# Substitutions in an antibody Fv directed at a cyanovirin-N domain protein

The surface covered by the binder, an antibody Fv, was a patch of strands and adjoining loops on a cyanovirin-N domain-containing protein from leotiomyceta. All structures and binding effects described here were computed, and none was measured in the laboratory.

Target sequence: MHFQTLLPAAVLLLATTVQGAHITWKRHSTNTCNDSGGQWHQATPGQCNALSETDRAIEIYVDDRNCNFVAYANQGCTGAVQHKYHGRGCHDMRSNDWSLRMEC

Starting Fv: VH: EVQLVESGGGLVQPGGSLRLSCAASGFTVYNYYIHWVRQAPGKGLEWVASIYPEADDTSYADSVKGRFTISADTSKNTAYLQMNSLRAEDTAVYYCARQNLRDPTGTRLSYYFDYWGQGTLVTVSS VL: DIQMTQSPSSLSASVGDRVTITCRASQSTDTKVAWYQQKPGKAPKLLIYSDSTLQSGVPSRFSGSRSGTDFTLTISSLQPEDFATYYCQQAGGRSTPWTFGQGTKVEIK

Folding the sequences together gives this model.
Amino acid sequence: MHFQTLLPAAVLLLATTVQGAHITWKRHSTNTCNDSGGQWHQATPGQCNALSETDRAIEIYVDDRNCNFVAYANQGCTGAVQHKYHGRGCHDMRSNDWSLRMEC
Amino acid sequence: EVQLVESGGGLVQPGGSLRLSCAASGFTVYNYYIHWVRQAPGKGLEWVASIYPEADDTSYADSVKGRFTISADTSKNTAYLQMNSLRAEDTAVYYCARQNLRDPTGTRLSYYFDYWGQGTLVTVSS
Amino acid sequence: DIQMTQSPSSLSASVGDRVTITCRASQSTDTKVAWYQQKPGKAPKLLIYSDSTLQSGVPSRFSGSRSGTDFTLTISSLQPEDFATYYCQQAGGRSTPWTFGQGTKVEIK
């Protein structure tokens, strides 16, 4: 059997037609997302994502309508909630955001 | 088990074309950056191209822009490198590699290739 | 673009020696470094990511560190199976292209 024929394509296609909850996003160094940004990332519920002072905005490409991308004042998703981002597009980070977590 | 298997290498004349395949198993190509990295005989590693299929985000090294095209067919869980206008300096072993989805330590800006294929040799000579 | 300058280009060492390989980035960046081992005729294998974190299954004699723009791979007690070429790699979420050091060939003597 060839490698291509070892995958049960019908089963994989059916199993992969529904994505689990995630947010596809990237960081930007401008507040309008006019820079090229970095790479796309996937956030999943409960995973903490670090930011730095050079991060001015985030861009969301894929979102989940039942969840928010919650910004925190400190690294490690600790401290005061600063903002809750949702929806596709560029999000200017106007608060002191140091970490993000997808919360459902 | 995560695996990547390259194929499609061979001997080709300058100006010719080849299409490389990277068949993946144990993970879904749709959700990962997949990279091509090449190594000329006796030389070091050189990044060539990347694709993130979910966002159709592609990037190319300056040395291959306009000549190479990276793509993915998610129904076959396979990435491709279409190489056109081949030159002698494109002679190399071509590896495909998977980039981490996230850093388990939670640190920022950690990007690394956790799984590599065995490579496929492309020889461009007249 | 960031260049990674790796040194030395080659070295010979005896079994049991401490070996140190250094990469220097041409510019300061927040991006973490990874280290790869490549044996002749084989694909590269991830050793270290995030500057200093060992990949699963990598022996504890390997370690990585960072000081400013200098990144170091150390083998605390060289073994015969460590006979290989080592590459550092850096890439930012904001920087393209991805950059490898030129490689360091470690020969057992």
């Amino acid at each position: 059997m060839h490698f291509q024929t070892l995958l049960p394509a019908a089963v994989l296609l059916l199993a992969t037609t529904v994505q689990g909850a995630h947010i596809t996003w990237k960081r930007h160094s401008t507040n309008t997302c006019n820079d090229s940004g970095g790479q796309w990332h996937q956030a999943t519920p409960g995973q903490c994502n670090a930011l730095s002072e050079t991060d001015r905005a985030i861009e969301i490409y894929v979102d989940d309508r039942n969840c928010n991308f919650v910004a925190y004042a400190n690294q490690g998703c600790t401290g005061a909630v600063q903002h809750k981002y949702h929806g596709r597009g560029c999000h200017d980070m106007r608060s002191n955001d140091w970490s993000l977590r997808m919360e459902c | 088990e995560v695996q990547l298997v390259e194929s499609g290498g061979g001997l080709v004349q300058p100006g010719g074309s080849l299409r490389l395949s990277c068949a993946a198993s144990g993970f879904t190509v749709y959700n990962y950056y997949i990279h091509w990295v090449r190594q000329a005989p006796g030389k070091g590693l050189e990044w060539v191209a990347s694709i993130y299929p979910e966002a159709d985000d592609t990037s190319y090294a300056d040395s291959v822009k306009g000549r190479f095209t990276i793509s993915a067919d998610t129904s076959k869980n396979t990435a491709y490198l279409q190489m056109n206008s081949l030159r002698a300096e494109d002679t190399a072993v071509y590896y495909c590699a998977r980039q981490n989805l996230r850093d388990p330590t939670g640190t920022r800006l950690s990007y690394y290739f956790d799984y590599w294929g065995q490579g496929t040799l492309v020889t461009v000579s007249s | 673009d960031i260049q990674m300058t790796q040194s030395p280009s080659s070295l010979s060492a005896s079994v049991g020696d401490r070996v140190t390989i250094t990469c220097r980035a041409s510019q300061s960046t927040d991006t973490k470094v990874a280290w790869y081992q490549q044996k002749p005729g084989k694909a590269p294998k991830l050793l270290i990511y995030s500057d200093s974190t060992l990949q699963s299954g990598v022996p504890s004699r390997f370690s990585g560190s960072r000081s400013g723009t200098d990144f170091t791979l150390t083998i605390s007690s060289l073994q015969p199976e460590d006979f290989a070429t080592y590459y550092c790699q850096q890439a930012g979420g904001r920087s393209t292209p991805w950059t490898f050091g030129q490689g360091t060939k470690v020969e057992i003597k």

Residues are numbered sequentially along each chain, without an antibody numbering scheme. Initially, heavy-chain CDR-H1 and CDR-H2 gathered around target W40, while CDR-H3 reached from target Q39 to D55. Each mutant was compared with the parent sequence, the best design up to that point.

## 1. Heavy-chain Y52L

Versus the parent sequence, heavy-chain Y52L was predicted to bind far worse. In CDR-H2, the tyrosine had packed against target W40 and hydrogen-bonded to Q42. The mutant could not be placed reliably, perhaps because leucine lacks a flat ring to lay against tryptophan.

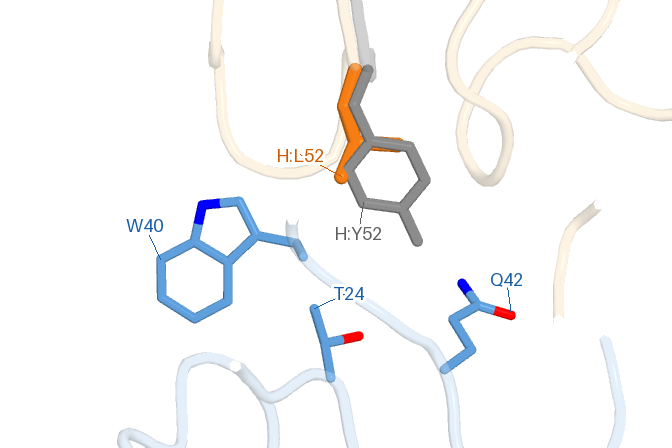
Heavy-chain Y52L near target T24, W40 and Q42, with the old side chain gray, the new one orange and target residues blue. Each close-up shows one of several predicted models, with close polar atoms joined by dashes; the text counts only contacts that most of the models share.

## 2. Heavy-chain L101F

The heavy-chain L101F mutant was predicted to bind the target worse. This CDR-H3 leucine had rested against target Q42. No dependable pose emerged with phenylalanine, whose rigid ring may have been too bulky there.

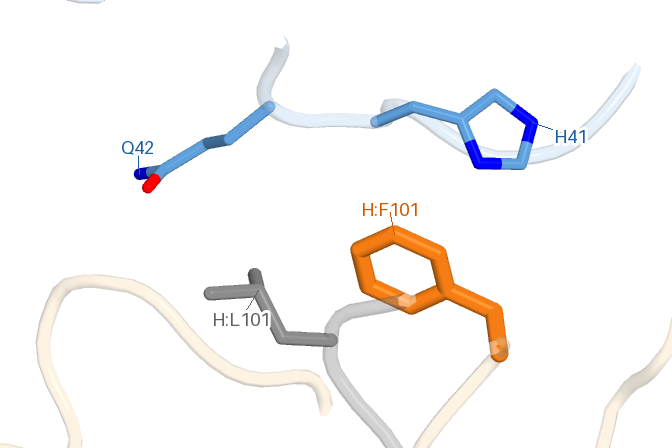
Heavy-chain L101F, overlaid on the parent pose, near target H41 and Q42.

## 3. Heavy-chain E54H and A55L, light-chain R94T

With heavy-chain E54H and A55L and light-chain R94T, predicted affinity was far lower. E54 had hydrogen-bonded to target H22 and T24, A55 had packed against W40 and Y61, and R94 had formed a salt bridge with D55. The pose became uncertain, and lost polar bonds could not be separated from possible crowding as the cause.

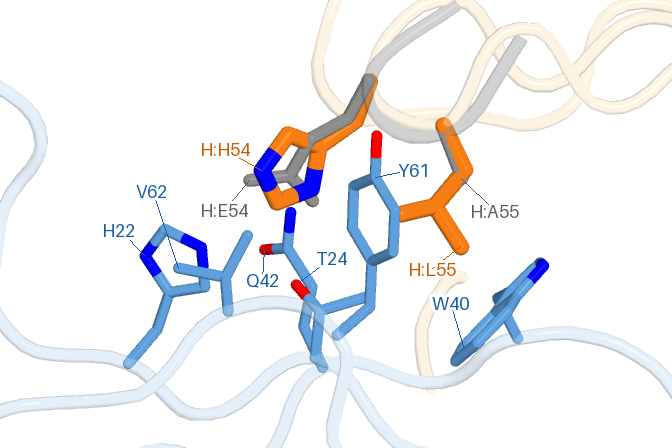
Heavy-chain E54H and A55L, overlaid on the parent pose, near target H22, T24, W40, Q42, Y61 and V62.

## 4. Heavy-chain Y52F and R108L

With heavy-chain Y52F and R108L, the modelled grip on the target tightened. F52 lost the hydrogen bond to target Q42 but packed against T24 as well as W40. In CDR-H3, R108 had bonded to target S52 and D55 while lying close to the positively charged R27; L108 instead packed against W25, R27 and H41. Relief of repulsion may have helped, although light-chain R94 now approached R27. Both substitutions were carried forward.

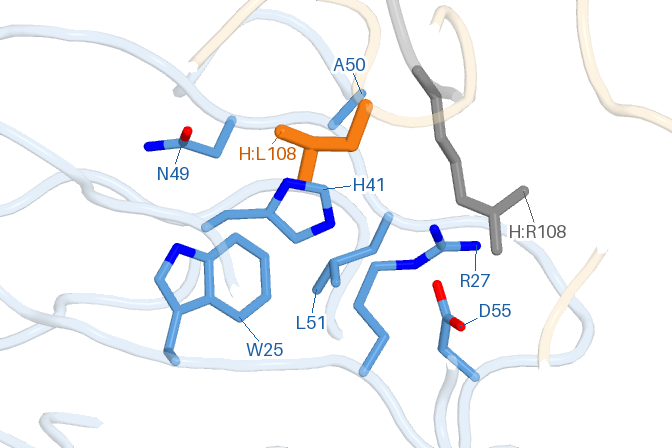
Heavy-chain R108L near target W25, R27, H41, N49, A50, L51 and D55.

## 5. Heavy-chain A55F

Carrying heavy-chain A55F, the binder was expected to attach far less firmly. The alanine's methyl group had fitted against target W40 and Y61, and the mutant had no convincing pose. The space probably suited only a small side chain, consistent with the earlier mutant containing A55L.

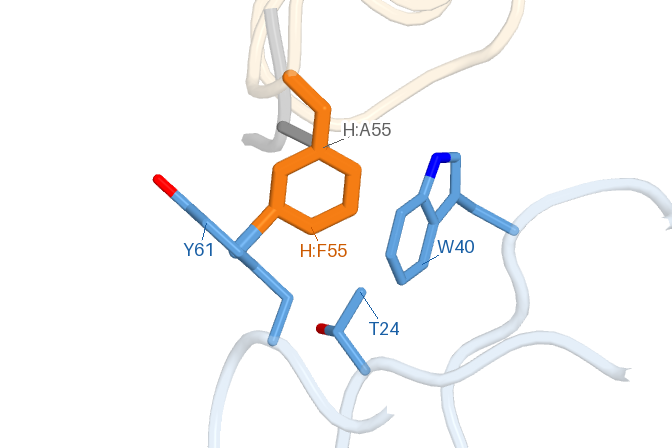
Heavy-chain A55F near target T24, W40 and Y61.

## 6. Heavy-chain Y33R and E54D

Relative to the parent sequence, heavy-chain Y33R with E54D was predicted to bind far worse, with no reliable placement. Y33, in CDR-H1, had packed against target Q39 and hydrogen-bonded to the W40 backbone, while E54 had bonded to H22, T24 and Q42. Either the lost ring or aspartate's shorter reach could have been responsible.

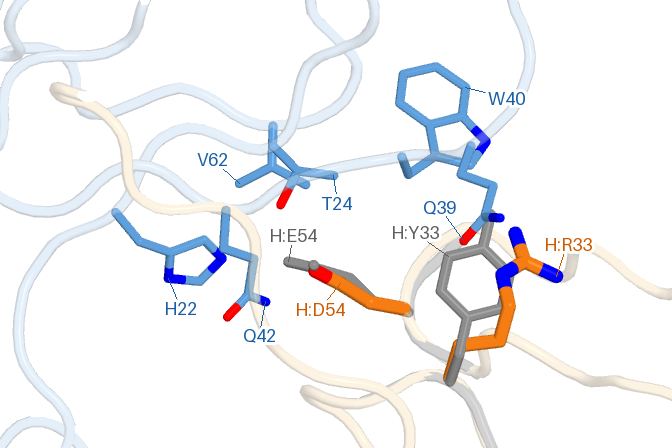
Heavy-chain E54D and Y33R, overlaid on the parent pose, near target H22, T24, Q39, W40, Q42 and V62.

## 7. Heavy-chain F52Y, E54Y and L108Y

The mutant combining heavy-chain F52Y, E54Y and L108Y bound the target far worse in the prediction, and its pose was unresolved. Tyrosine had been accommodated at 52 in the starting design, so suspicion fell more on replacing the hydrogen-bonding E54 or enlarging L108 beside target R27.

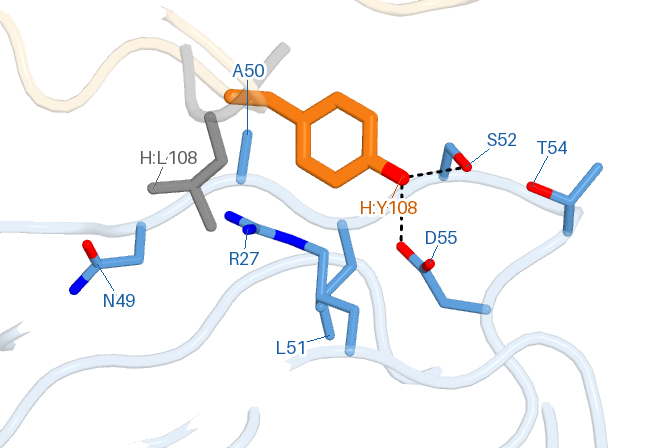
Heavy-chain L108Y near target R27, N49, A50, L51, S52, T54 and D55.

## 8. Heavy-chain F52I and Y111L

For heavy-chain F52I with Y111L, computed affinity was far lower. F52 had lain against target T24 and W40, and Y111, in CDR-H3, against Q39 and H41. No trustworthy pose remained. Branched side chains presumably replaced these rings poorly, though neither substitution was isolated.

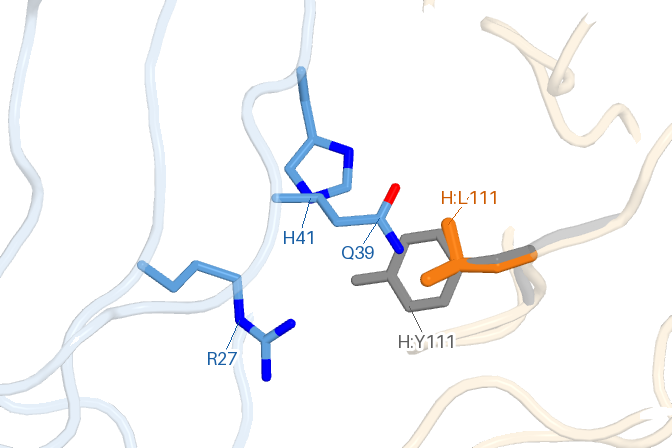
Heavy-chain Y111L, overlaid on the parent pose, near target R27, Q39 and H41.

## 9. Heavy-chain L101I and P104V

The predicted grip of the heavy-chain L101I and P104V mutant tightened. I101 kept the packing against target Q42, added H41 and formed a backbone-to-backbone hydrogen bond with Q42. V104 grazed target Q47 and C48, where proline had made no lasting contact. A β-branched residue and the removal of proline may together have helped CDR-H3 lie along the target strand. Both entered the parent sequence.

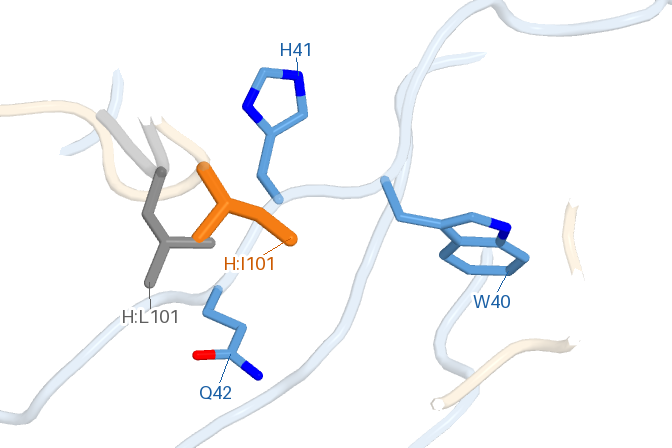
Heavy-chain L101I near target W40, H41 and Q42.

## 10. Heavy-chain N31S

With heavy-chain N31S, the binder was expected to attach about as firmly as before. The CDR-H1 asparagine had only brushed target Q19 and Q42, whereas serine hydrogen-bonded to Q19. This peripheral bond apparently added little, and N31 was retained.

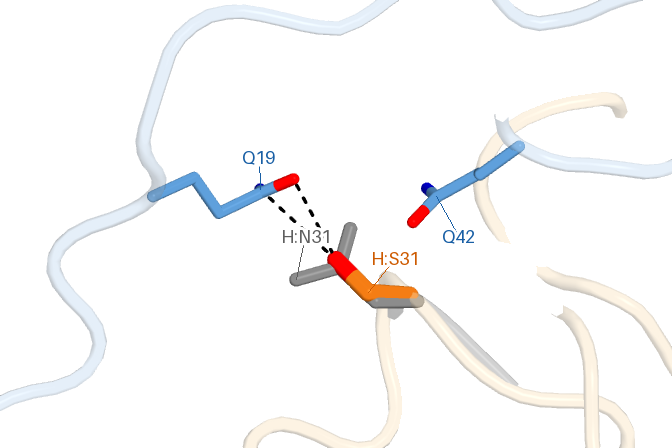
Heavy-chain N31S near target Q19 and Q42.

## 11. Heavy-chain N100D, L109S and S110G

Versus the parent sequence, heavy-chain N100D, L109S and S110G together were predicted to bind better. None of the new residues touched the target steadily, and L109 had only skimmed R27. Elsewhere, heavy-chain D103 gained a backbone-to-backbone hydrogen bond with target Q42, and N31 and F52 packed against Q42, while I101 and R102 lost some packing. The benefit probably came indirectly from a reshaped CDR-H3. All three were kept.

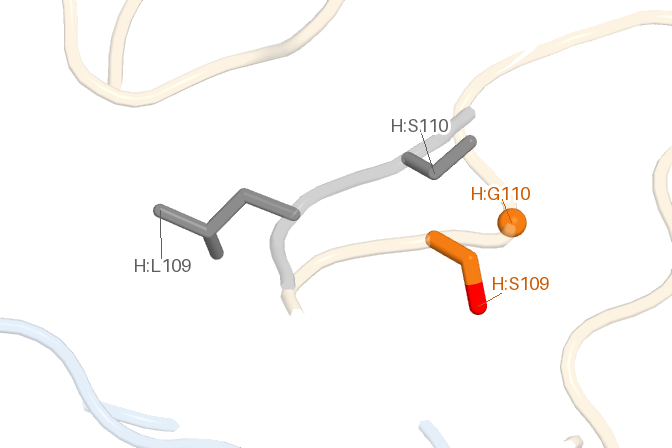
Heavy-chain L109S and S110G, with the old binder overlaid on the new pose and no target residue close enough to draw.

## 12. Heavy-chain D103S, light-chain S95Y and W98Y

The mutant with heavy-chain D103S and light-chain S95Y and W98Y was predicted to bind about the same. D103 had hydrogen-bonded to target Q42, T44 and N49, whereas serine merely grazed Q47. In CDR-L3, Y95 added packing against target S36 and G38, and Y98 exchanged packing on Q39 for a hydrogen bond. Gains may have offset losses, and the parent sequence stood.

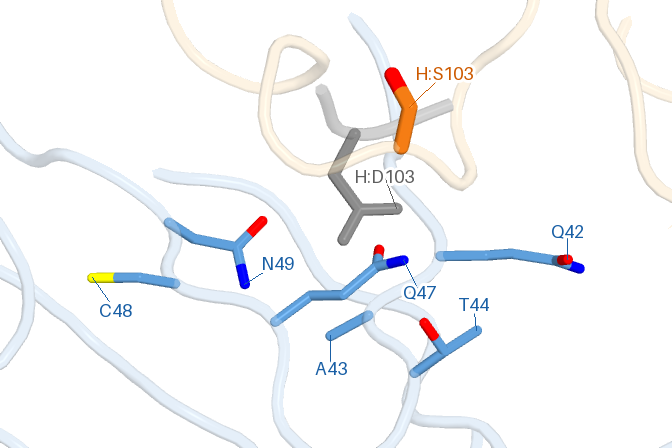
Heavy-chain D103S near target Q42, A43, T44, Q47, C48 and N49.

## 13. Heavy-chain L108R

For heavy-chain L108R, predicted affinity was lower. Leucine had packed against target R27; arginine placed a like charge beside it without recovering the original salt bridge to D55. Heavy-chain D103 also lost its contacts with target T44. This reversion isolated a preference for leucine over arginine, plausibly electrostatic, and L108 stayed.

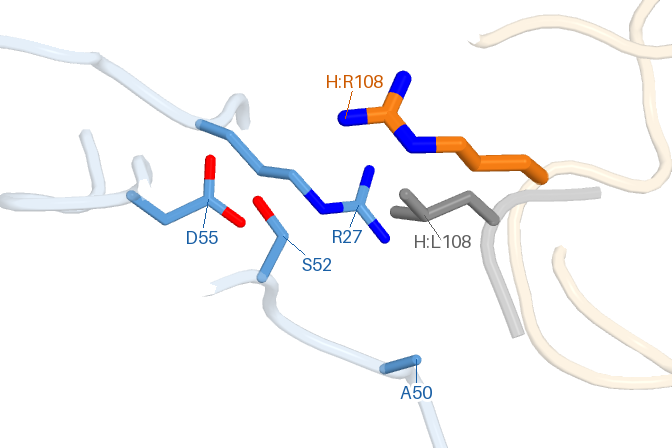
Heavy-chain L108R near target R27, A50, S52 and D55.

## 14. Light-chain S95A

With light-chain S95A, the modelled grip neither tightened nor loosened appreciably. Serine had made only glancing contact with target S36, and alanine made no steady contact. The hydroxyl seemed dispensable, but the substitution was not adopted.

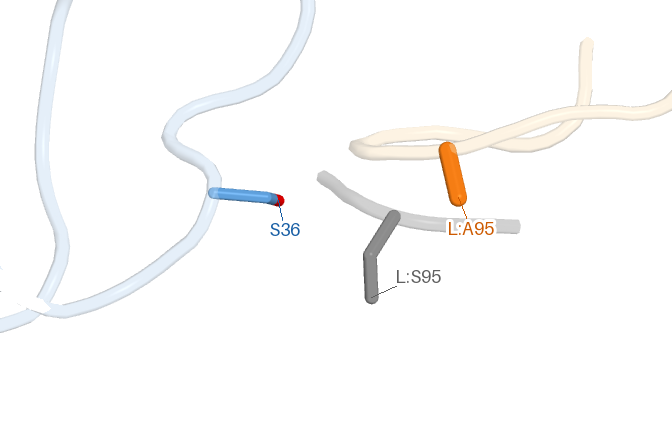
Light-chain S95A near target S36.

## 15. Heavy-chain Y33L, F52Y and V104L

Carrying heavy-chain Y33L, F52Y and V104L, the binder was expected to attach far less firmly, and no credible pose was found. F52 had packed against target T24, W40 and Q42, and V104 had brushed C48. Leucine at 33 could not reproduce tyrosine's hydrogen bond to the target W40 backbone, a plausible but unisolated cause.

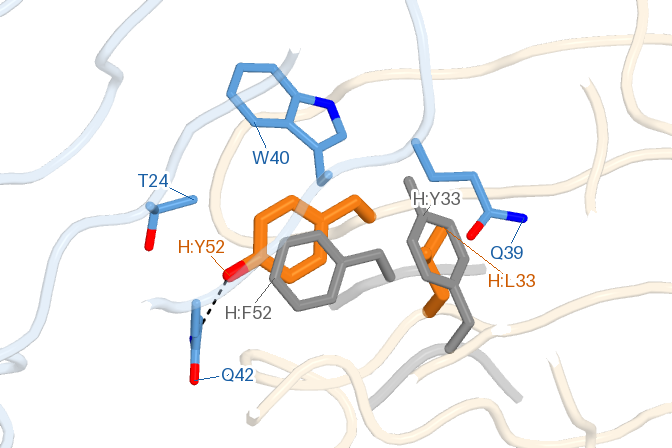
Heavy-chain F52Y and Y33L near target T24, Q39, W40 and Q42.

## 16. Heavy-chain Y33W

Compared with the parent sequence, heavy-chain Y33W was predicted to bind far worse and could not be positioned with confidence. Aromatic character alone therefore seemed insufficient. Tyrosine's size and hydroxyl probably both suited it to packing against target Q39 while bonding to the W40 backbone.

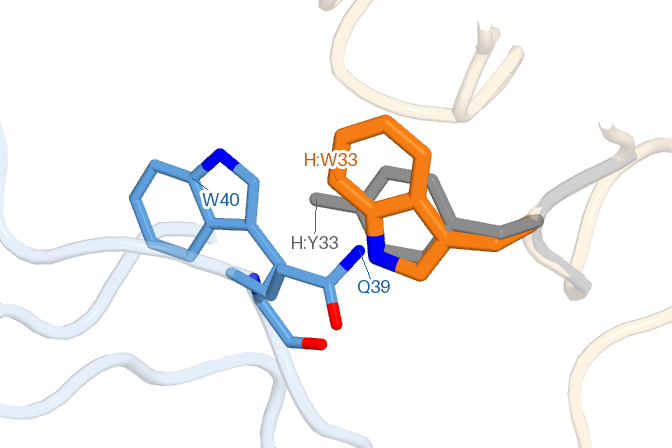
Heavy-chain Y33W, overlaid on the parent pose, near target Q39 and W40.

## 17. Light-chain K32G

The light-chain K32G mutant was predicted to bind the target better and was adopted. Neither residue at this CDR-L1 position touched the target steadily, so direct contacts did not explain the result. Heavy-chain V104 and T107 gained packing against target N49 and S52, respectively, suggesting that CDR-H3 had settled differently.

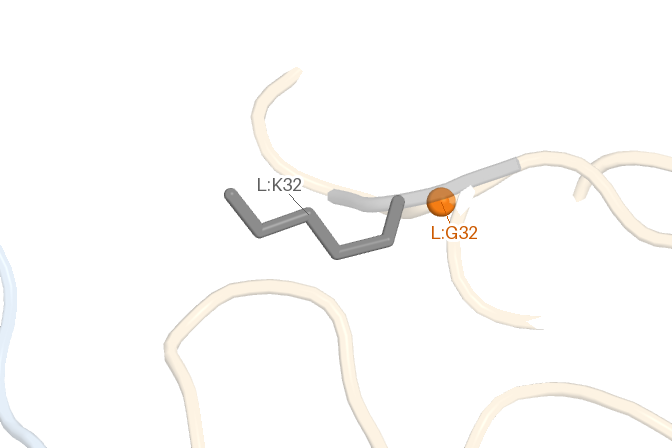
Light-chain K32G, with no target residue close enough to draw.

## The final design and the preferences of the target

The best design carried heavy-chain Y52F, N100D, L101I, P104V, R108L, L109S and S110G, with light-chain K32G. It was predicted to bind far better than the starting Fv, through a confidently modelled interface.

Final Fv: VH: EVQLVESGGGLVQPGGSLRLSCAASGFTVYNYYIHWVRQAPGKGLEWVASIFPEADDTSYADSVKGRFTISADTSKNTAYLQMNSLRAEDTAVYYCARQDIRDVTGTLSGYYFDYWGQGTLVTVSS VL: DIQMTQSPSSLSASVGDRVTITCRASQSTDTGVAWYQQKPGKAPKLLIYSDSTLQSGVPSRFSGSRSGTDFTLTISSLQPEDFATYYCQQAGGRSTPWTFGQGTKVEIK

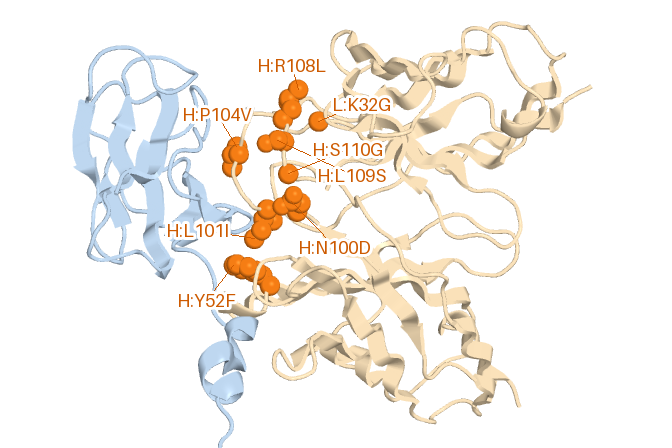
The final complex, with the target pale blue, the binder pale orange and side chains differing from the start shown as orange spheres.

The predictions favored an interface centered on target Q39 to Q42, held by heavy-chain tyrosine at 33, an aromatic ring at 52, glutamate at 54 and a small residue at 55. Heavy-chain Y111 against target H41 and the light-chain R94 salt bridge to D55 also persisted, although these, like E54, were altered only in combination. In CDR-H3, the favored design combined β-branched residues at 101 and 104 with D103, forming backbone hydrogen bonds to target Q42 and A50. Small residues at heavy-chain 109 and 110 and light-chain 32 accompanied predicted gains, apparently indirectly.

The predictions argued against replacing heavy-chain Y33, an aliphatic residue at 52, aromatic bulk at 55 or 101, and arginine at 108 beside target R27.